Interviewer: What surface of the target does this antibody cover?

Designer: It covers a patch of helices and neighbouring loops on an MmcQ/YjbR family DNA-binding protein from Chloroflexota, where hydrophobic and charged side chains lie side by side. Every structure and binding outcome here is computed, and none is measured.

Interviewer: The target sequence is: MSVLSIDDLREMCSALPRVTSDFPFDADTLVFRIHGKIFALMSVNPRGAPPSITLKCEPTFAEMLRSTYDAVTPGYHMNKRHWNSVVVDGTIPPPEIEDMIDHAYRQVLKSLPKSIRES

The starting antibody Fv is: VH: EVQLVQSGAEVKKPGASVKVSCKASGYIFTKHVYHWVRQAPGQGLEWIGGIRLFFGTIKYRQKFQGRVTMTADTSTSTVYMELSSLRSEDTAVYYCARVDRIKEGGKTYDITDVWGQGTLVTVSS VL: DVQVTQSPSSLSASVGDRVTITCRSSQSLPYGENRNGLSWYLHKPGKAPQLLIYEASNRASGVPDRFSGSGSGTDFTLTISSLQPEDFATYYCMQMYSRVVTFGQGTKVEIK

Folding the sequences together gives this model.
């Protein structure tokens, strides 16, 4: 059994301020957005594989995470410099998964004009 | 030997602020998570917040949100907790603690095993 | 937030007694495959808290083997198999499953 469920990951993402989500590509790929920009995406149907989530990341930190965790790899179908895929197989503690999600959110939020940011 | 050394006792008036320091020695500072925990007289341990240096993130207990600020100075290997708008119920011993990552039986564990000596903050008129 | 509740709030025991303290969380605390994000601490007045058990059942380095932890899901237990004079203290469970850390209210163990 995986440590965190698909529902746990959805809740972590949705708990961040002003987050929306949708299925823009297919029925299985859930995307999380802040002000329309994607910061996270995941498959909601892993078919027996551990859950995984693909997250926006600052490029230098993205490489550091990949060298630190076997479960972190370059982003699937995303710009590999700015995105990591994280397998939630129990090798990364849940608070660190929350930190990676928070980092992704903050990376996108920083790119927005000040007048758009409200908290 | 790994140590967290905290600043000395403080006496403050209601409405003031206090900033407690916690200096880390004997290890790499920037890869650790630091927590602040307090114990008021006759009360249990209460988590205030944590600063996670590797990820550059900070989380506060909701009841302290807006009154607490946690910072770090990598050049001195020191974390700080500042609590503002002090009240008499903020009288407590304040501890910093470090999360350490250990390997045991091929697995990696996070433990909170290194604590500072505590800093008594007294808030009285 | 995840809440943890200890039972009992206090107890009196004699040296040599078996002592059991329970901690119940408001939700499960998965921290890895068959791992739980719950720790046990000993705390004495004037001293820093001391880690006893990490991830429900692992004894920290230097902790005597009379201390053991067990449990999973929402129910966790600290056992002291033969209470010693130095064991009178307050014991806390702590969850670190999330970035918000929560302590139980404490269990004071007093010598009769």
């Amino acid at each position: 059994m995986s440590v965190l469920s698909i529902d746990d990951l959805r809740e972590m993402c949705s708990a961040l301020p002003r987050v929306t989500s949708d299925f823009p590509f297919d029925a299985d790929t859930l995307v999380f957005r802040i002000h329309g920009k994607i910061f996270a995406l995941m498959s909601v149907n892993p078919r027996g594989a551990p859950p995984s989530i693909t997250l926006k990341c600052e490029p230098t930190f993205a490489e550091m995470l990949r060298s630190t965790y076997d479960a972190v790899t370059p982003g699937y179908h995303m710009n590999k410099r700015h995105w990591n895929s994280v397998v939630v197989d129990g090798t990364i503690p849940p608070p660190e998964i929350e930190d990676m999600i928070d980092h992704a959110y903050r990376q996108v939020l920083k790119s927005l004009p000040k007048s758009i940011r409200e908290s | 030997e790994v140590q967290l050394v905290q600043s000395g006792a403080e006496v403050k008036k209601p409405g003031a602020s206090v900033k407690v320091s916690c200096k880390a020695s004997g290890y790499i500072f920037t890869k650790h998570v630091y927590h602040w925990v307090r114990q008021a007289p006759g009360q249990g341990l209460e988590w205030i917040g944590g600063i996670r240096l590797f990820f550059g993130t900070i989380k506060y207990r909701q009841k302290f949100q807006g009154r607490v600020t946690m910072t770090a100075d990598t050049s001195t290997s020191t974390v700080y907790m500042e609590l503002s708008s002090l009240r008499s119920e903020d009288t407590a011993v304040y501890y910093c603690a470090r999360v350490d990552r250990i390997k045991e039986g091929g697995k990696t564990y996070d433990i909170t095993d290194v604590w500072g000596q505590g800093t008594l903050v007294t808030v009285s008129s | 937030d995840v809440q943890v509740t200890q039972s009992p709030s206090s107890l009196s025991a004699s040296v040599g007694d078996r002592v059991t303290i329970t901690c119940r969380s408001s939700q499960s605390l998965p921290y890895g495959e068959n791992r739980n994000g719950l720790s046990w601490y000993l705390h004495k007045p004037g001293k820093a808290p001391q880690l006893l058990i990490y991830e429900a059942s692992n004894r920290a380095s230097g902790v005597p083997d009379r201390f053991s932890g067990s449990g999973s899901g929402t129910d966790f237990t600290l056992t002291i198999s033969s209470l010693q004079p130095e064991d009178f203290a307050t014991y806390y469970c702590m969850q670190m499953y999330s970035r918000v850390v929560t302590f139980g209210q404490g269990t004071k163990v007093e010598i009769k």

How do we tell their residues apart?

Designer: Antibody residues carry HC for the heavy chain or LC for the light chain, and all others belong to the target. Numbering is sequential along each chain and follows no antibody scheme. Each mutant is built on the running best, initially the starting design, and compared with it.

Interviewer: What is the expected outcome of HC Arg52Tyr/LC Pro30Leu?

Designer: Binding is likely to be severely impaired. HC Arg52, in CDR-H2, forms a salt bridge with Asp99, while LC Pro30, in CDR-L1, only grazes Val3 and Pro94. Tyrosine cannot supply that positive charge, a plausible cost, but the mutant has no reliably modelled position on the target and neither edit can be blamed alone.

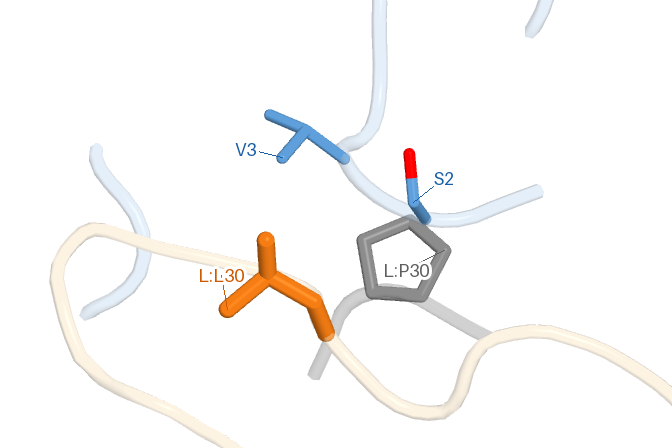
LC Pro30Leu beside target Ser2 and Val3, with the old side chain gray, the new one orange and target residues blue. Here and below, any dashes link polar atoms that lie close in one sampled model; only those that persist from model to model count as bonds in the text.

Interviewer: How would you summarise HC Gly56Glu?

Designer: Predicted binding is greatly reduced. HC Gly56, in CDR-H2, brushes Arg106, which might seem a good partner for glutamate, yet no dependable complex emerges. The contacts don't explain this. Perhaps the loop needs glycine's small size or backbone freedom.

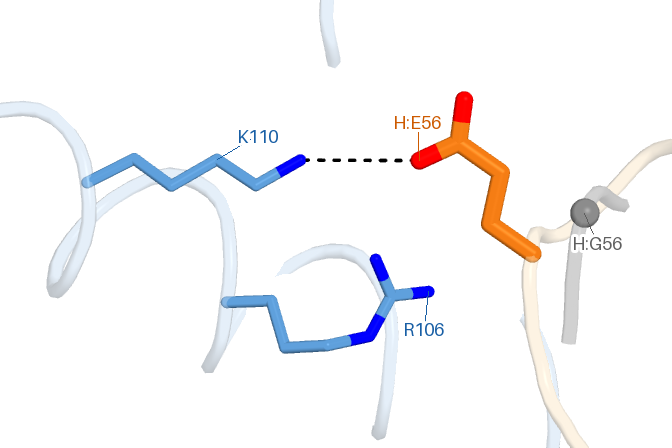
HC Gly56Glu with target Arg106 and Lys110.

Interviewer: True or false: LC Tyr97Leu is predicted to bind less tightly than the running best.

Designer: True, and by a wide margin. LC Tyr97, in CDR-L3, rests against Leu4 and Pro94. Leucine is hydrophobic too, but may lack the reach and flat face to cover them. That is an inference, because the mutant's placement is uncertain.

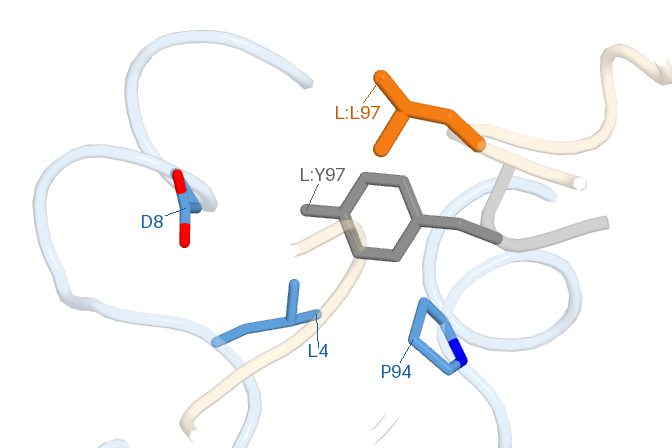
LC Tyr97Leu laid onto the earlier design's pose, with target Leu4, Asp8 and Pro94.

Interviewer: What does LC Ser98Arg do to affinity?

Designer: Predicted affinity increases greatly, and this becomes the running best. LC Ser98, in CDR-L3, hardly reaches Pro95 and Glu98, whereas arginine lies against Met12 and Glu98 and forms a salt bridge with the latter. Its length and charge appear to suit this acidic spot. LC Tyr31 also shifts, leaving Pro95 and meeting Leu4 and Met12.

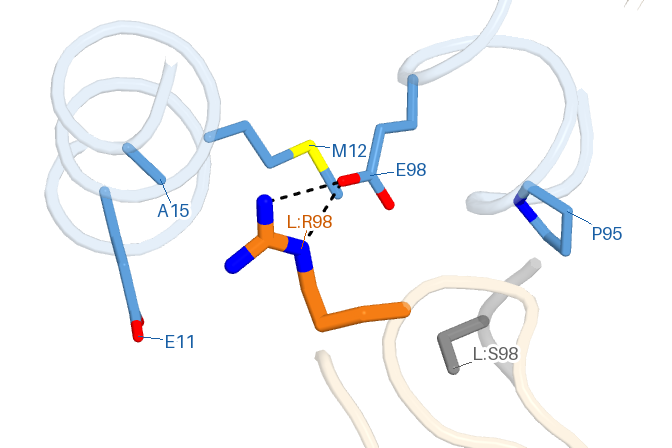
LC Ser98Arg with target Glu11, Met12, Pro95 and Glu98.

Interviewer: How would you categorise LC Arg98Asn/LC Arg99Leu?

Designer: It is predicted to be strongly affinity-reducing. Besides the LC Arg98 salt bridge, it removes those that LC Arg99 makes with Glu98, Asp99 and Asp102, and no trustworthy binding mode remains. Stripping positive charge from CDR-L3 probably hurts opposite such an acidic helix, though each edit's share is unknown.

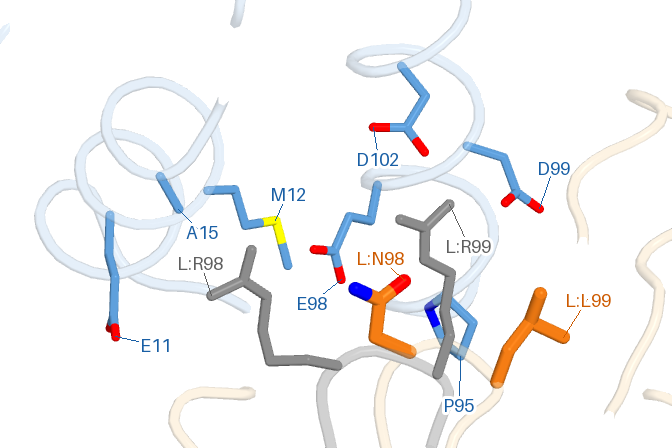
LC Arg98Asn/LC Arg99Leu laid onto the earlier design's pose, with target Met12, Glu98, Asp99 and Asp102.

Interviewer: What should we expect from LC Tyr31Trp?

Designer: Binding is likely comparable, so tyrosine stays. LC Tyr31, in CDR-L1, has a backbone hydrogen bond with Ser2 and lies against Leu4, Asp8, Met12 and Pro94. Tryptophan keeps only Leu4. Elsewhere, HC Thr108 gains a backbone hydrogen bond with Gly90, which may offset some of the loss.

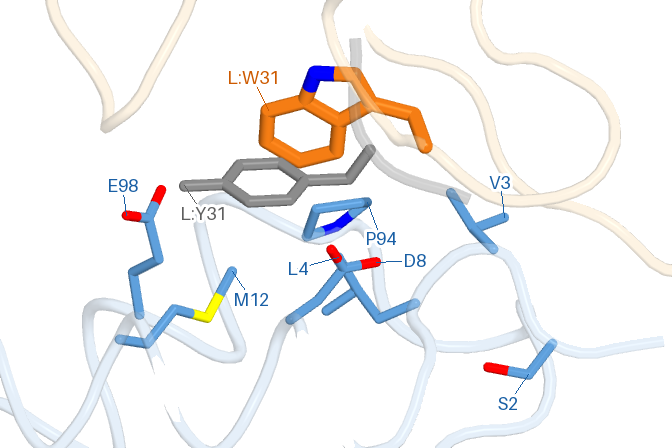
LC Tyr31Trp with target Ser2, Leu4, Asp8, Met12 and Pro94.

Interviewer: What is the consequence of HC Phe54Tyr/HC Arg101Leu?

Designer: Modelled binding is reduced. At HC position 54, in CDR-H2, the ring keeps Phe61 and Met64 but loses Leu65. In CDR-H3, the salt bridge from HC Arg101 to Glu96 gives way to a leucine that only skims Tyr69 and Glu96. HC Arg52 picks up a bridge to Glu96, apparently without making up the difference. Either edit could be responsible.

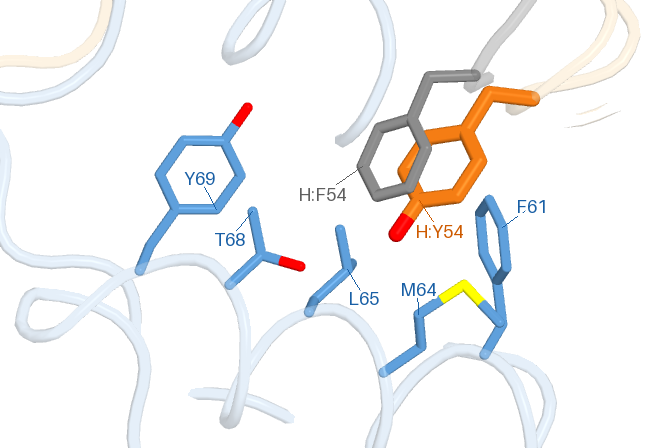
HC Phe54Tyr with target Phe61, Met64, Leu65 and Tyr69.

Interviewer: True or false: LC Arg98Asp weakens predicted binding.

Designer: True, it is expected to bind far less tightly. Arginine's packing against Met12 and its salt bridge with Glu98 are removed, and the antibody cannot be placed with confidence. Aspartate is shorter and probably repelled by Glu98, which fits arginine also outperforming the small, neutral serine.

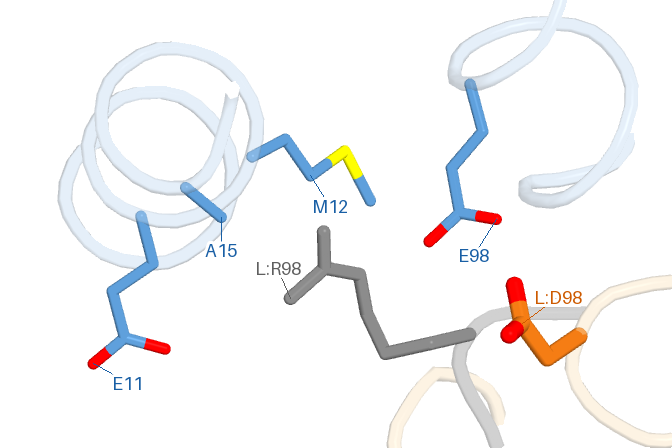
LC Arg98Asp with target Glu11, Met12, Ala15 and Glu98.

Interviewer: How does LC Asn34His affect affinity?

Designer: It has no discernible effect on computed affinity and is not kept. LC Asn34, in CDR-L1, makes only glancing contact with Ser2, and histidine does likewise with Met1 and Ser2. Neither seems to contribute much at this edge of the interface.

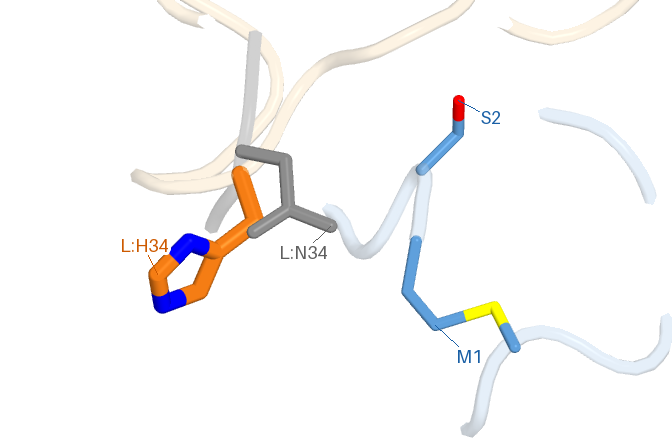
LC Asn34His with target Met1 and Ser2.

Interviewer: Which category does HC Asp110Leu fall into?

Designer: It is affinity-enhancing in the prediction and joins LC Ser98Arg in the running best. HC Asp110, in CDR-H3, touches Pro93 but holds its negative charge close to Glu96. Leucine fits against Pro93, Pro95 and Glu96, plausibly trading repulsion for nonpolar contact. Nearby, HC Lys107 meets Thr91, and HC Thr108 gains contact with Tyr69 and a backbone hydrogen bond with Thr91, although HC Phe54 loses Leu65.

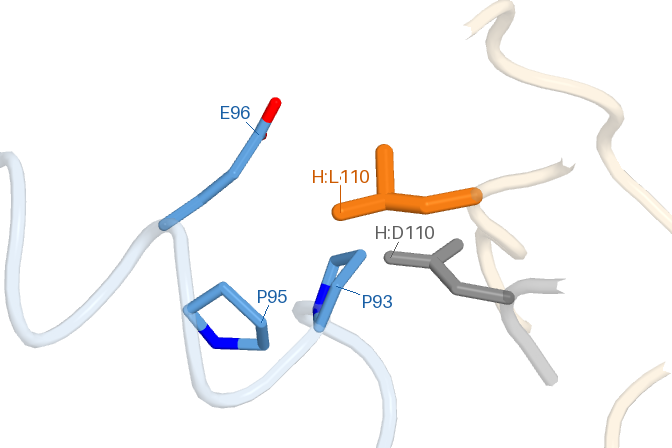
HC Asp110Leu with target Pro93, Pro95 and Glu96.

Interviewer: What is the outlook for LC Glu33Asp?

Designer: Binding is likely comparable, and the running best stands. LC Glu33, in CDR-L1, leans on Met1, while the shorter aspartate finds no lasting partner. HC Phe54 regains Leu65. The contact with the tip of the target chain appears dispensable.

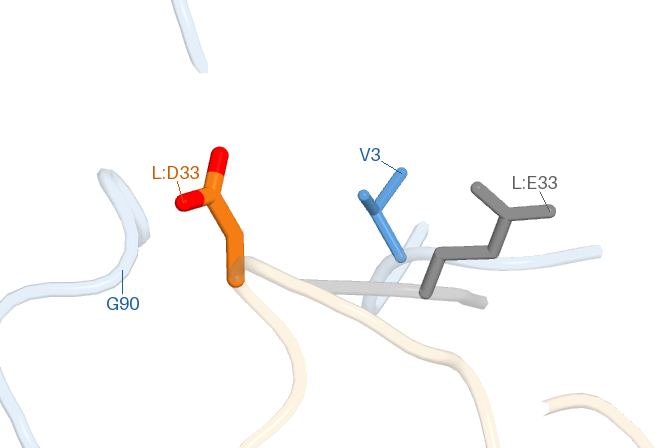
LC Glu33Asp, with the old binder laid onto the new pose, and target Val3 and Gly90.

Interviewer: Can you sum up HC Arg52Asn/LC Met96Asn?

Designer: Predicted binding is enhanced, and both edits are carried forward. HC Asn52 stays against Asp99, with a hydrogen bond replacing the salt bridge. In CDR-L3, LC Met96 packs against Pro95, which asparagine only brushes. HC Phe54 and HC Phe55 both gain Tyr69, while some packing is lost, including HC Leu110 against Pro95. A smaller residue may let CDR-H2 settle differently, but the gain belongs to the pair.

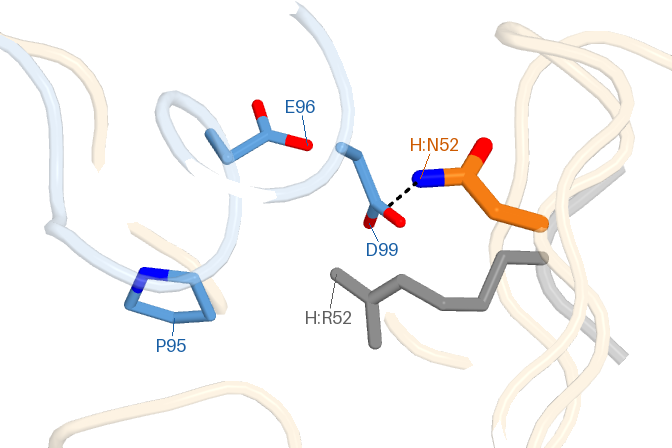
HC Arg52Asn with target Pro95, Glu96 and Asp99.

Interviewer: True or false: HC Asn52Tyr is expected to bind less tightly than the running best.

Designer: True, the predicted loss is large. Tyrosine still touches Asp99 but loses the hydrogen bond, and HC Phe55 comes away from Tyr69 and His103. Arginine and asparagine both offer Asp99 a polar partner. The rigid ring apparently cannot aim its hydroxyl there and may displace its neighbours.

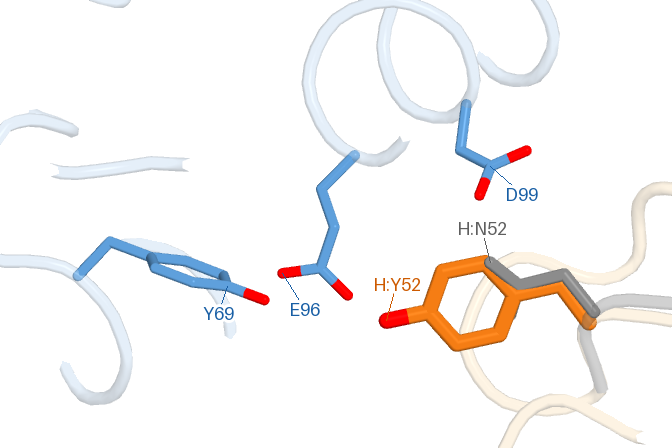
HC Asn52Tyr with target Tyr69, Glu96 and Asp99.

Interviewer: How do you evaluate LC Arg35Gln?

Designer: Computed affinity decreases. LC Arg35, in CDR-L1, donates a hydrogen bond to the backbone of Gly90, while glutamine merely skirts Gly90 and Thr91. It can donate hydrogen bonds too, but is probably too short here. HC Phe54 and HC Phe55 also lose Tyr69, so the effect may spread across the interface.

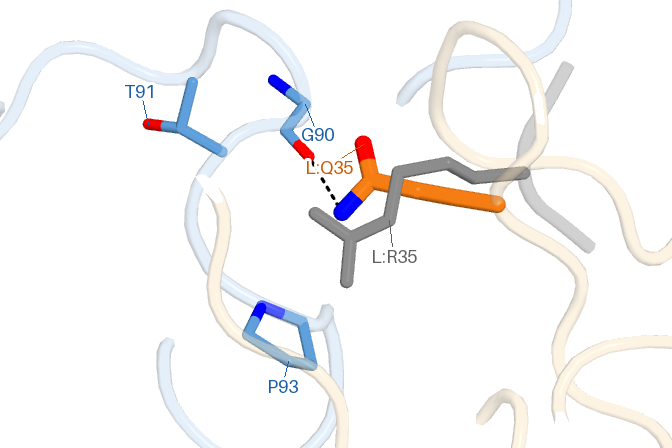
LC Arg35Gln with target Gly90, Thr91 and Pro93.

Interviewer: Is HC Phe54Leu enhancing, reducing or neutral?

Designer: It is predicted to be affinity-neutral, so phenylalanine stays. The ring covers Phe61, Met64, Leu65 and Tyr69, whereas leucine retains only Phe61. HC Asn52 gains a hydrogen bond to Glu96, which may compensate. A smaller hydrophobic side chain seems sufficient here.

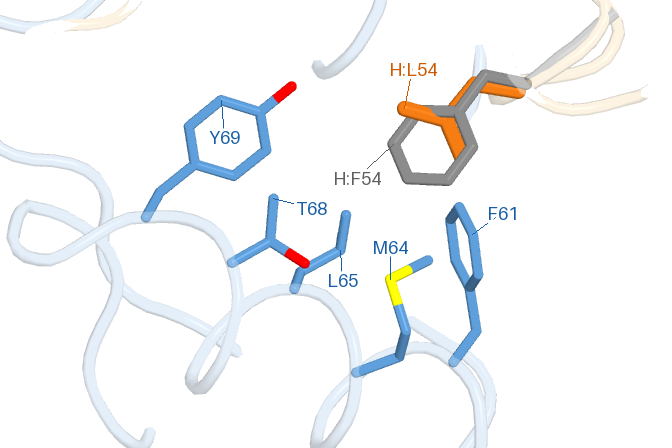
HC Phe54Leu with target Phe61, Met64, Leu65 and Tyr69.

Interviewer: What outcome is expected for HC Ile58Tyr?

Designer: Binding is likely comparable, and the edit is left out. HC Ile58, in CDR-H2, scarcely meets Asp102, while tyrosine lies against Arg106. Aromatic rings often pair well with arginine, but this added contact brings no evident benefit.

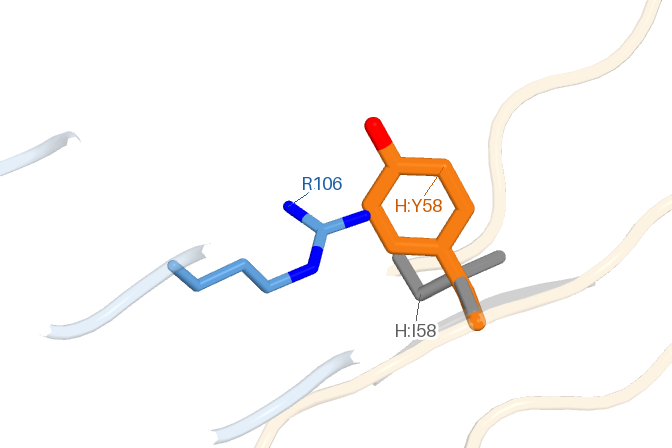
HC Ile58Tyr with target Arg106.

Interviewer: What does LC Arg35Thr mean for binding?

Designer: Predicted binding is reduced. Threonine loses the hydrogen bond to the Gly90 backbone and makes no consistent target contact. As with glutamine, HC Phe54 and HC Phe55 lose Tyr69. Both results suggest that polarity is not enough without arginine's reach or charge.

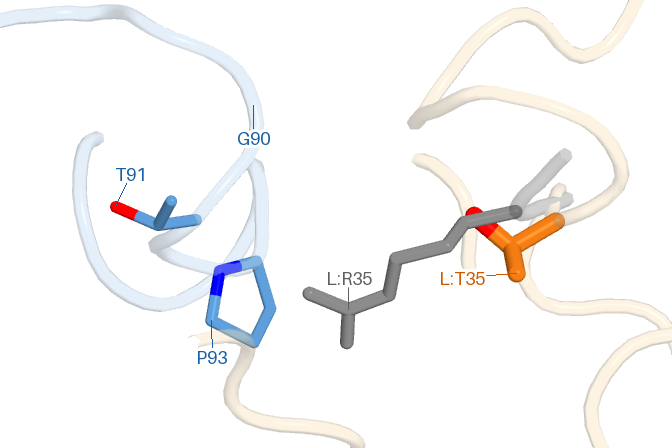
LC Arg35Thr with target Gly90, Thr91 and Pro93.

Interviewer: Which design is best overall?

Designer: The one carrying HC Arg52Asn/HC Asp110Leu/LC Met96Asn/LC Ser98Arg. It is predicted to bind far better than the start, with a confidently modelled interface.

Its sequence is: VH: EVQLVQSGAEVKKPGASVKVSCKASGYIFTKHVYHWVRQAPGQGLEWIGGINLFFGTIKYRQKFQGRVTMTADTSTSTVYMELSSLRSEDTAVYYCARVDRIKEGGKTYLITDVWGQGTLVTVSS VL: DVQVTQSPSSLSASVGDRVTITCRSSQSLPYGENRNGLSWYLHKPGKAPQLLIYEASNRASGVPDRFSGSGSGTDFTLTISSLQPEDFATYYCMQNYRRVVTFGQGTKVEIK

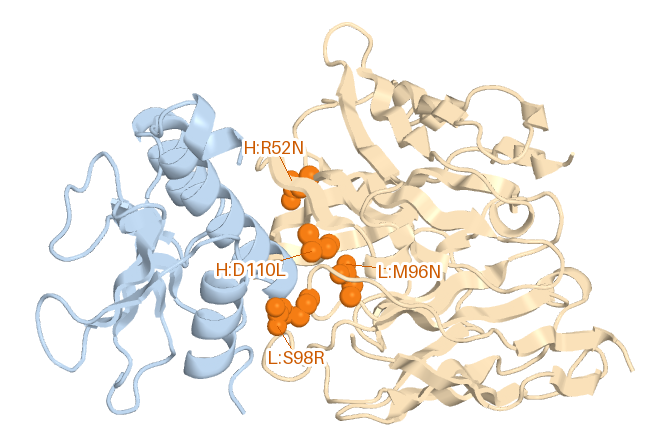
The whole final complex, with the target pale blue, the binder pale orange and side chains that differ from the start as orange spheres.

Interviewer: So what does this target want from a binder?

Designer: The predictions favor positive and hydrogen-bonding partners for its acidic residues. LC Arg98 pairs with Glu11 and Glu98, LC Arg99 with Glu98, Asp99 and Asp102, and HC Arg101 with Glu96, though only LC Arg98 is examined on its own. They also favor a polar partner for Asp99 at HC position 52, and the long LC Arg35 reaching the Gly90 backbone.

Around these, they favor nonpolar packing: an aromatic ring at LC position 97 against Pro94, and leucine at HC position 110 against Pro93. HC Phe54 and HC Phe55 cover the patch around Phe61, where the former can be leucine and the latter is never varied. LC positions 31, 33 and 34 and HC position 58 tolerate the replacements tried, without gain.

The predictions argue against acidic side chains at LC position 98 and HC positions 56 and 110, tyrosine at HC position 52, leucine at LC position 97, and shorter polar residues in place of LC Arg35.